A binder for this site on the bacterial regulatory protein RecX has to cover exposed aromatic and aliphatic side chains while accommodating the acidic and basic ones scattered among them. The surface is mostly helical, and the problem is to bury its greasy parts without stranding a charge.

The target sequence is: MARIMELGYLDDAEYTLRRARLLAERGYGDFSIESSLEGLGLPAQMIYDALMKIREEFAEENRIAMLMEKRDGTNRQKMIRFLAGRGFPFDKILNVMGGDD

The starting binder, a 91-residue miniprotein, is: QKFGYTPPPKNFKNLSEEEKKKFRRKRKIEFHINKLSVRLYEENPNRTKEQVKEALLKNLDSFGGIKFSDEDIEEIAEALYKMIKRLLRSQ

All structures and outcomes here are computed, and none has been checked by experiment. Every mutation is in the binder, and each design is built on and compared with the running best, initially the starting binder.

The first design puts asparagine in place of Arg27 and arginine in place of Lys28, both in helix 1. Arg27 lies against target Phe31 and Tyr48 and pairs with Glu34, while Lys28 pairs with target Glu38. Predicted binding is much weaker, and no reliable pose emerges. Asparagine may be too short to cover the rings, though either mutation could be responsible.

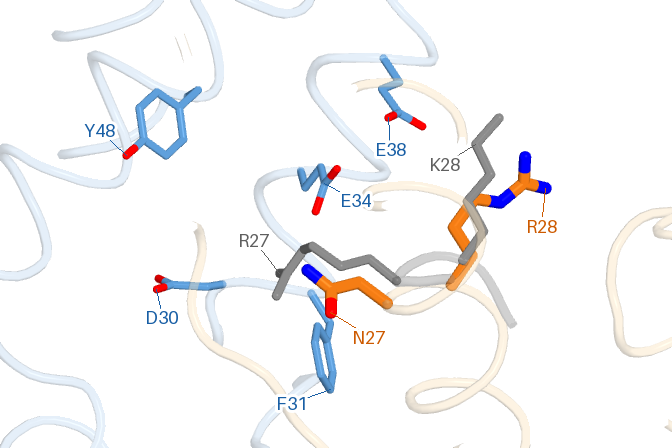
Asparagine in place of Arg27 and arginine in place of Lys28 near target Phe31, Glu34, Glu38 and Tyr48, with old side chains gray, new ones orange and target residues blue. The close-ups each come from a single predicted structure, whose polar contacts are dashed; the text follows the consensus of the predictions, so the two can differ.

Next come isoleucine in place of Pro8, a loop residue touching target Asp30, Leu51 and Arg55, and methionine in place of Phe31, which meets the target's own Phe31 and Gly87 from helix 1. Predicted binding is about the same. Ile8 finds target Tyr48, Leu51 and Met52, while Met31 loses Gly87, so a gain and a loss may cancel.

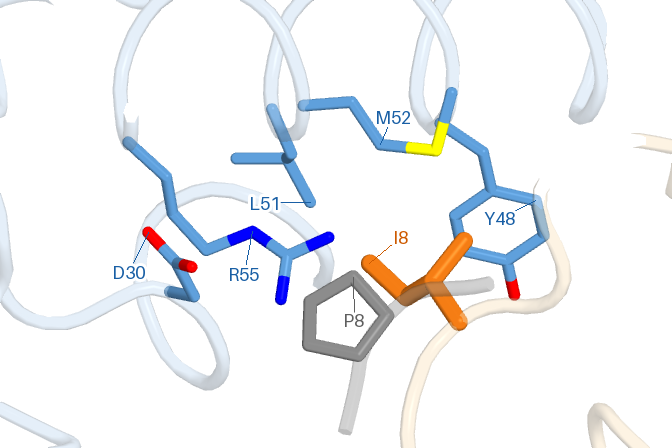
Isoleucine in place of Pro8, with target Asp30, Tyr48, Leu51, Met52 and Arg55.

At the same positions and facing the same partners, the third design has arginine in place of Pro8 and histidine in place of Phe31. The result is far weaker predicted binding, with no dependable docking. A positive charge beside target Leu51 and Arg55 is a plausible cause.

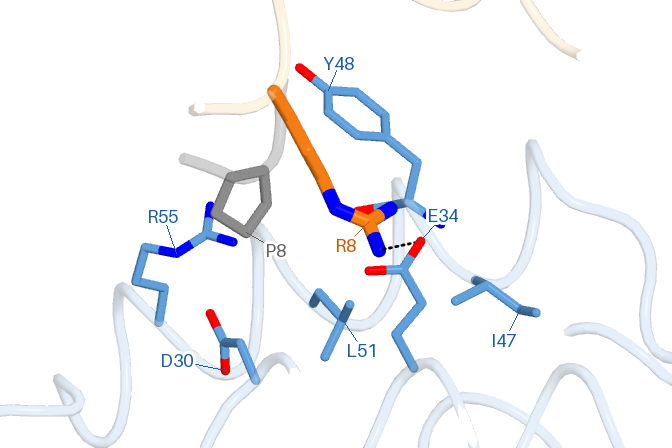
Arginine in place of Pro8, with target Asp30, Leu51 and Arg55.

The fourth design has histidine in place of Tyr5, which rests on target Phe31 and Pro89, and isoleucine in place of Tyr41, which leans on target Gln77. Predicted binding weakens. His5 keeps its partners, but Ile41 holds none steadily, and the salt bridges from binder Lys28 and Arg86 disappear. Smaller side chains may anchor the binder less firmly.

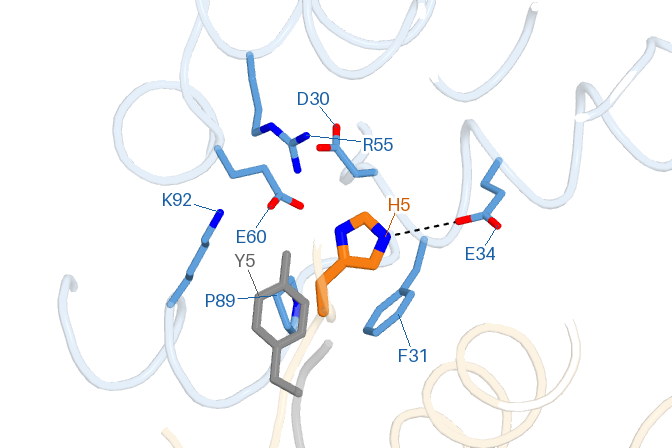
Histidine in place of Tyr5, with target Phe31 and Pro89.

Glutamine in place of Pro7, which only grazes target Arg55, now accompanies histidine in place of Phe31, the neighbor of target Phe31 and Gly87. Predicted binding hardly changes. Gln7 takes over the Arg55 contact from binder Pro8, and His31 stays on target Phe31. Since histidine is tolerated here, Arg8 looks the likelier culprit in the third design.

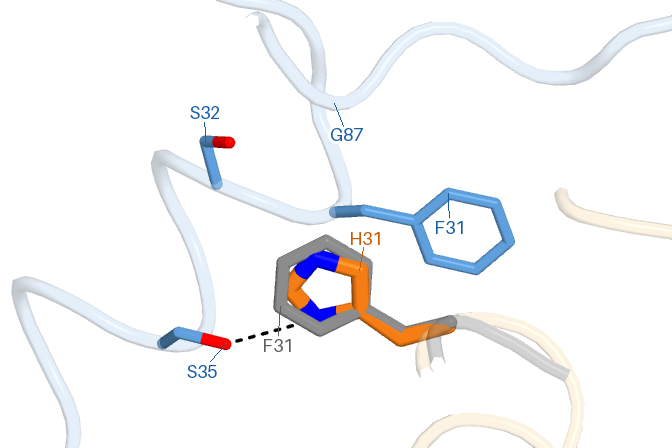
Histidine in place of Phe31, with target Phe31, Ser32, Ser35 and Gly87.

The sixth design uses histidine in place of Lys28, the partner of target Glu38, and leucine in place of Arg86, which from helix 3 pairs with target Asp91 and touches Leu94. Binding is predicted to be much weaker, and the pose is uncertain. Both positive charges go, but the new side chains could also simply fit badly.

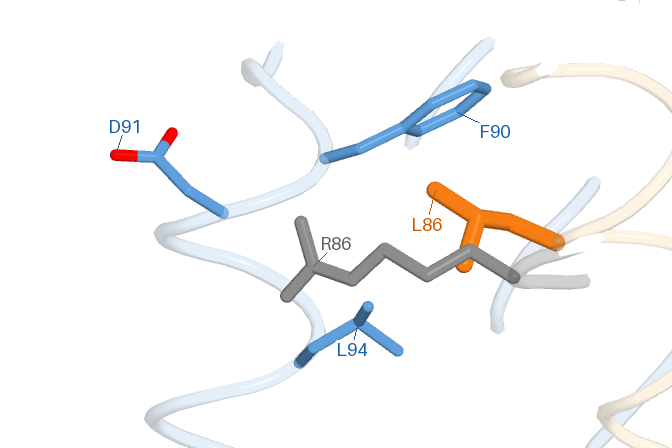
Leucine in place of Arg86, with target Phe90, Asp91 and Leu94.

Then come isoleucine in place of Phe12 and tyrosine in place of Arg24. Both original residues contact target Ala44 and Tyr48, and Phe12 also reaches Gln45. This gives weaker predicted binding. Tyr24 keeps its partners while Ile12 loses Ala44, so reduced coverage or the missing charge near target acids may be to blame.

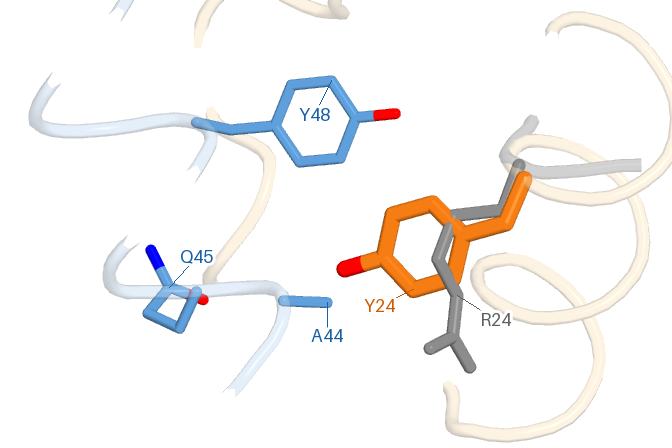
Tyrosine in place of Arg24, with target Ala44, Gln45 and Tyr48.

The eighth design combines isoleucine in place of Pro8, beside target Asp30, Leu51 and Arg55, with glutamate in place of Lys10, which brushes target Met52. Predicted binding is stronger, and this becomes the running best. Ile8 again settles on the greasy patch of target Tyr48, Leu51 and Met52. Glu10 makes little contact, though its charge may suit nearby target Arg55; the two effects cannot be separated.

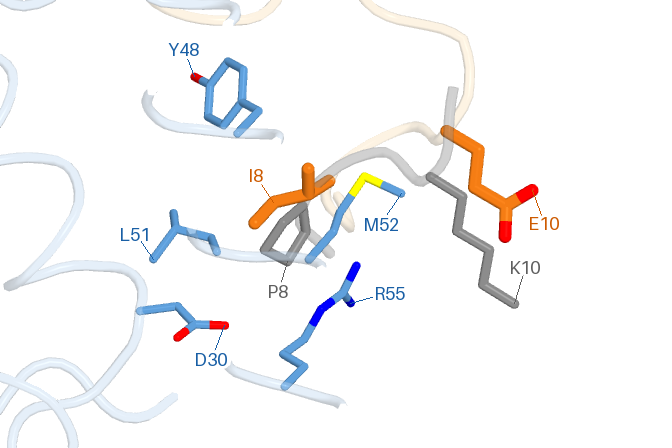
Isoleucine in place of Pro8 and glutamate in place of Lys10, with target Tyr48, Leu51, Met52 and Arg55.

The ninth design has tyrosine in place of Arg27, now on target Phe31 and paired with Glu34, and glutamine in place of Met83, on target Phe90. Predicted binding strengthens, and both mutations carry forward. Tyr27 trades the salt bridge for contact with target Tyr48, and Gln83 stays on Phe90. Binder Tyr41 and the Leu87 backbone gain hydrogen bonds to target Gln77, so the benefit may be spread across the interface.

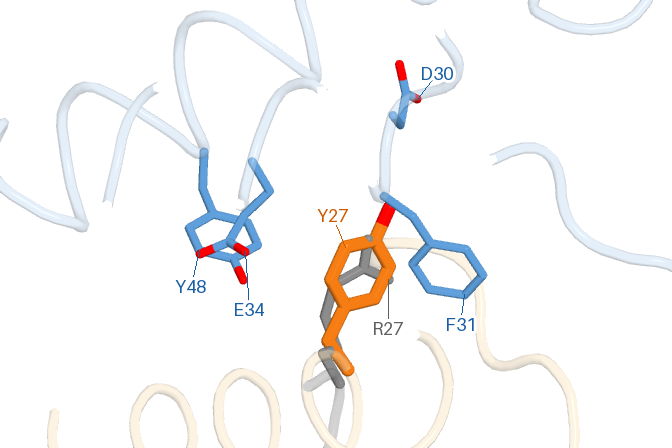
Tyrosine in place of Arg27, with target Phe31, Glu34 and Tyr48.

Arginine in place of Glu10, at the fringe of target Met52 and Arg55, is paired with phenylalanine in place of Tyr41, which hydrogen-bonds to target Gln77. Here predicted binding is weaker. Phe41 still touches Gln77 but lacks the hydroxyl for that bond, and Arg10 brings like charge near Arg55. Either could outweigh the salt bridges that binder Arg24 gains with target Glu34 and Glu38.

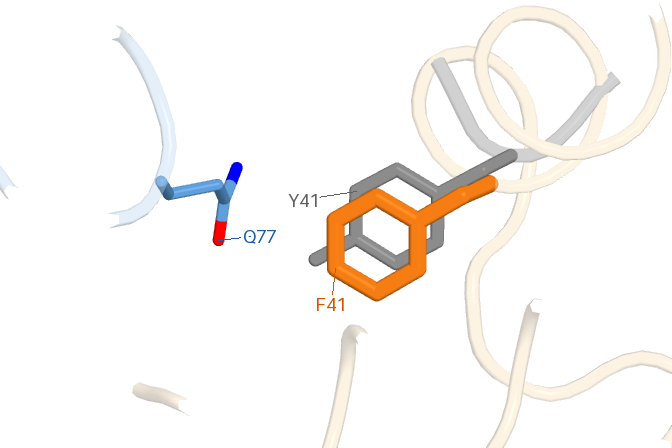
Phenylalanine in place of Tyr41, with target Gln77.

The eleventh design places isoleucine in place of Glu30, against target Phe31, and alanine in place of Leu87, against target Ile80 and Phe90. Weaker predicted binding follows. Ile30 scarcely reaches its partner, while Ala87 loses Ile80, picks up Leu94 and shifts its backbone hydrogen bond from target Gln77 to Arg76. Alanine probably underfills this hydrophobic spot.

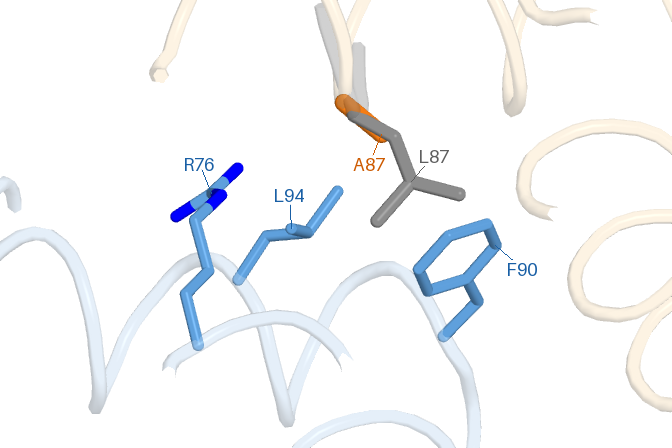
Alanine in place of Leu87, with the old binder laid onto the new pose beside target Arg76, Phe90 and Leu94.

The twelfth design has only tryptophan in place of Phe31, currently touching target Phe31 and Ser35. Predicted binding is far weaker. Trp31 keeps both partners and adds target Ser32 and Gly87, so the contacts do not explain the loss.

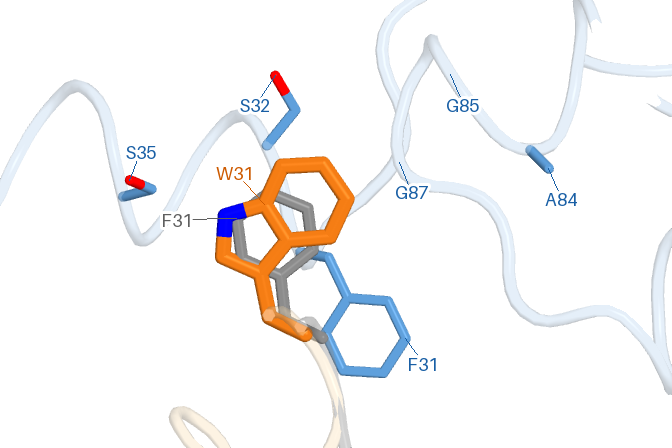
Tryptophan in place of Phe31, with target Phe31, Ser32, Ser35 and Gly87.

Another single mutation is threonine in place of Asn34, a helix 1 residue that touches target Phe90 and hydrogen-bonds to the Phe88 backbone. Predicted binding comes out stronger, making this the running best. Thr34 gives up that bond and nestles against target Ala84 and Phe90, where its methyl group probably fits better than an amide.

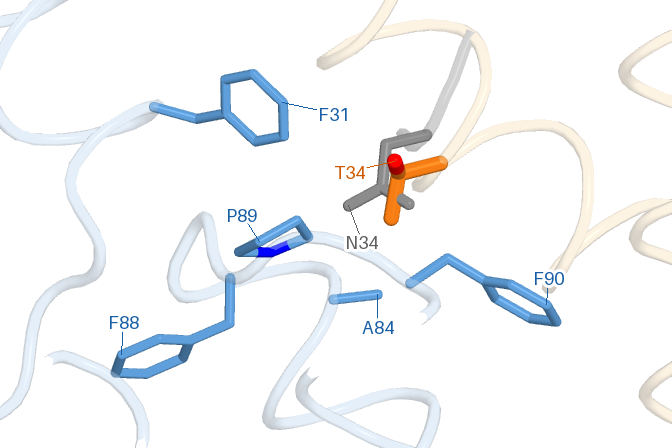
Threonine in place of Asn34, with target Ala84, Phe88 and Phe90.

The fourteenth design has threonine in place of Lys20, which hydrogen-bonds to target Gln45, and asparagine in place of Val38, which sits on target Ile80 and Arg81. The model predicts much weaker binding. Thr20 loses the bond, Asn38 loses Ile80, and binder Glu42 no longer bonds to target Gln77. Short polar side chains seem to supply neither the reach nor the hydrophobic cover needed.

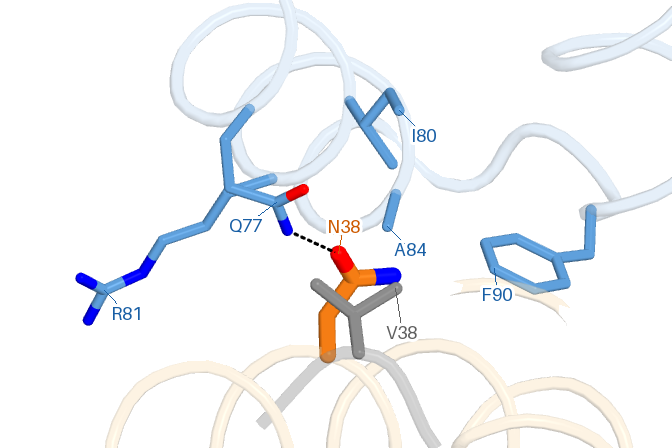
Asparagine in place of Val38, with target Gln77, Ile80 and Arg81.

Next are arginine in place of Tyr27, on target Phe31 and Glu34, and tryptophan in place of Phe31, on target Phe31, Ser32 and Gly87. Predicted binding is stronger, and both enter the running best. Arg27 restores the Glu34 salt bridge, and Trp31 now hydrogen-bonds to the target Ala84 backbone. Tryptophan fared badly alongside binder Tyr27 and Asn34, so changing those neighbors may let its ring settle differently.

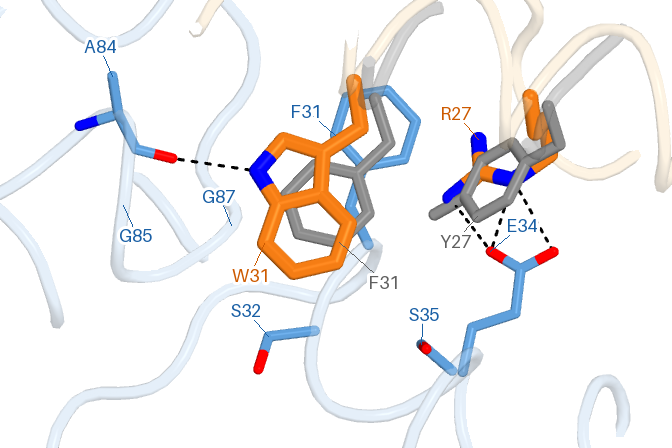
Tryptophan in place of Phe31 and arginine in place of Tyr27, with target Phe31, Ser32, Glu34, Ala84 and Gly87.

The sixteenth design has glutamine in place of Lys28, paired with target Glu38, and glutamine in place of Arg86, which engages target Phe90, Asp91, Leu94 and Asn95. Predicted binding is essentially unchanged, so the running best stands. Both salt bridges vanish, with Gln28 skimming Glu38 and Gln86 retaining only Phe90. These charges appear dispensable here, suggesting that the sixth design suffered from its particular replacements or its earlier background.

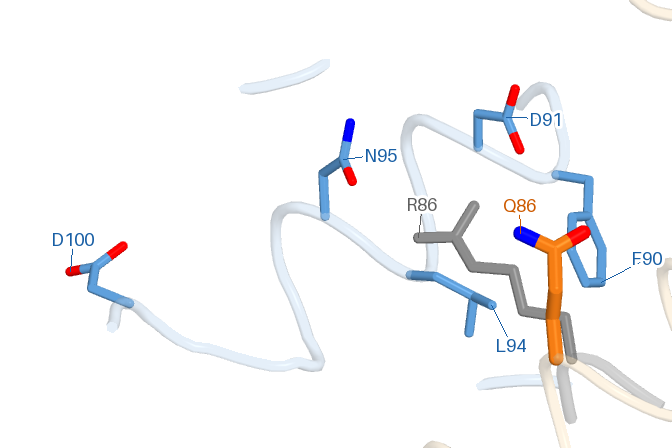
Glutamine in place of Arg86, with target Phe90, Asp91, Leu94 and Asn95.

The overall best is the fifteenth design, with a confidently modelled interface and much stronger predicted binding than the start. It differs by Ile8, Glu10, Trp31, Thr34 and Gln83: QKFGYTPIPENFKNLSEEEKKKFRRKRKIEWHITKLSVRLYEENPNRTKEQVKEALLKNLDSFGGIKFSDEDIEEIAEALYKQIKRLLRSQ

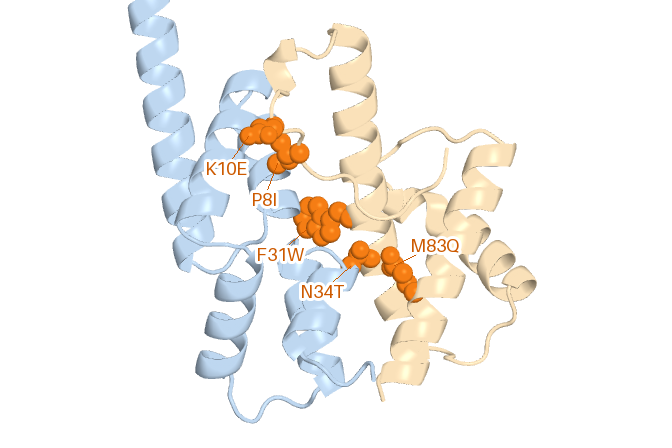
The final complex, with the target pale blue, the binder pale orange and side chains that differ from the start as orange spheres.

For this target, the predictions favor nonpolar cover backed by well-placed polar groups. In the binder's loop, that means Tyr5 on target Phe31 and Pro89, Ile8 on target Tyr48, Leu51 and Met52, and Phe12 around target Ala44 and Tyr48. Along helix 1, they favor long basic side chains at 24 and 27 facing the target's glutamates, tryptophan at 31 when accompanied by Arg27 and Thr34, and compact threonine and valine at 34 and 38. Binder Tyr41 and Glu42 supply polar groups toward target Gln77 and Arg81, while Leu87 covers target Ile80 and Phe90. Binder positions 28 and 86 tolerate glutamine.

The predictions argue against tryptophan at 31 beside Tyr27 and Asn34. More tentatively, since these mutations come in pairs, they disfavor arginine at 8 or 10, asparagine at 27 or 38, histidine at 28 with leucine at 86, shortening Lys20 or Leu87, and losing the Tyr41 hydroxyl.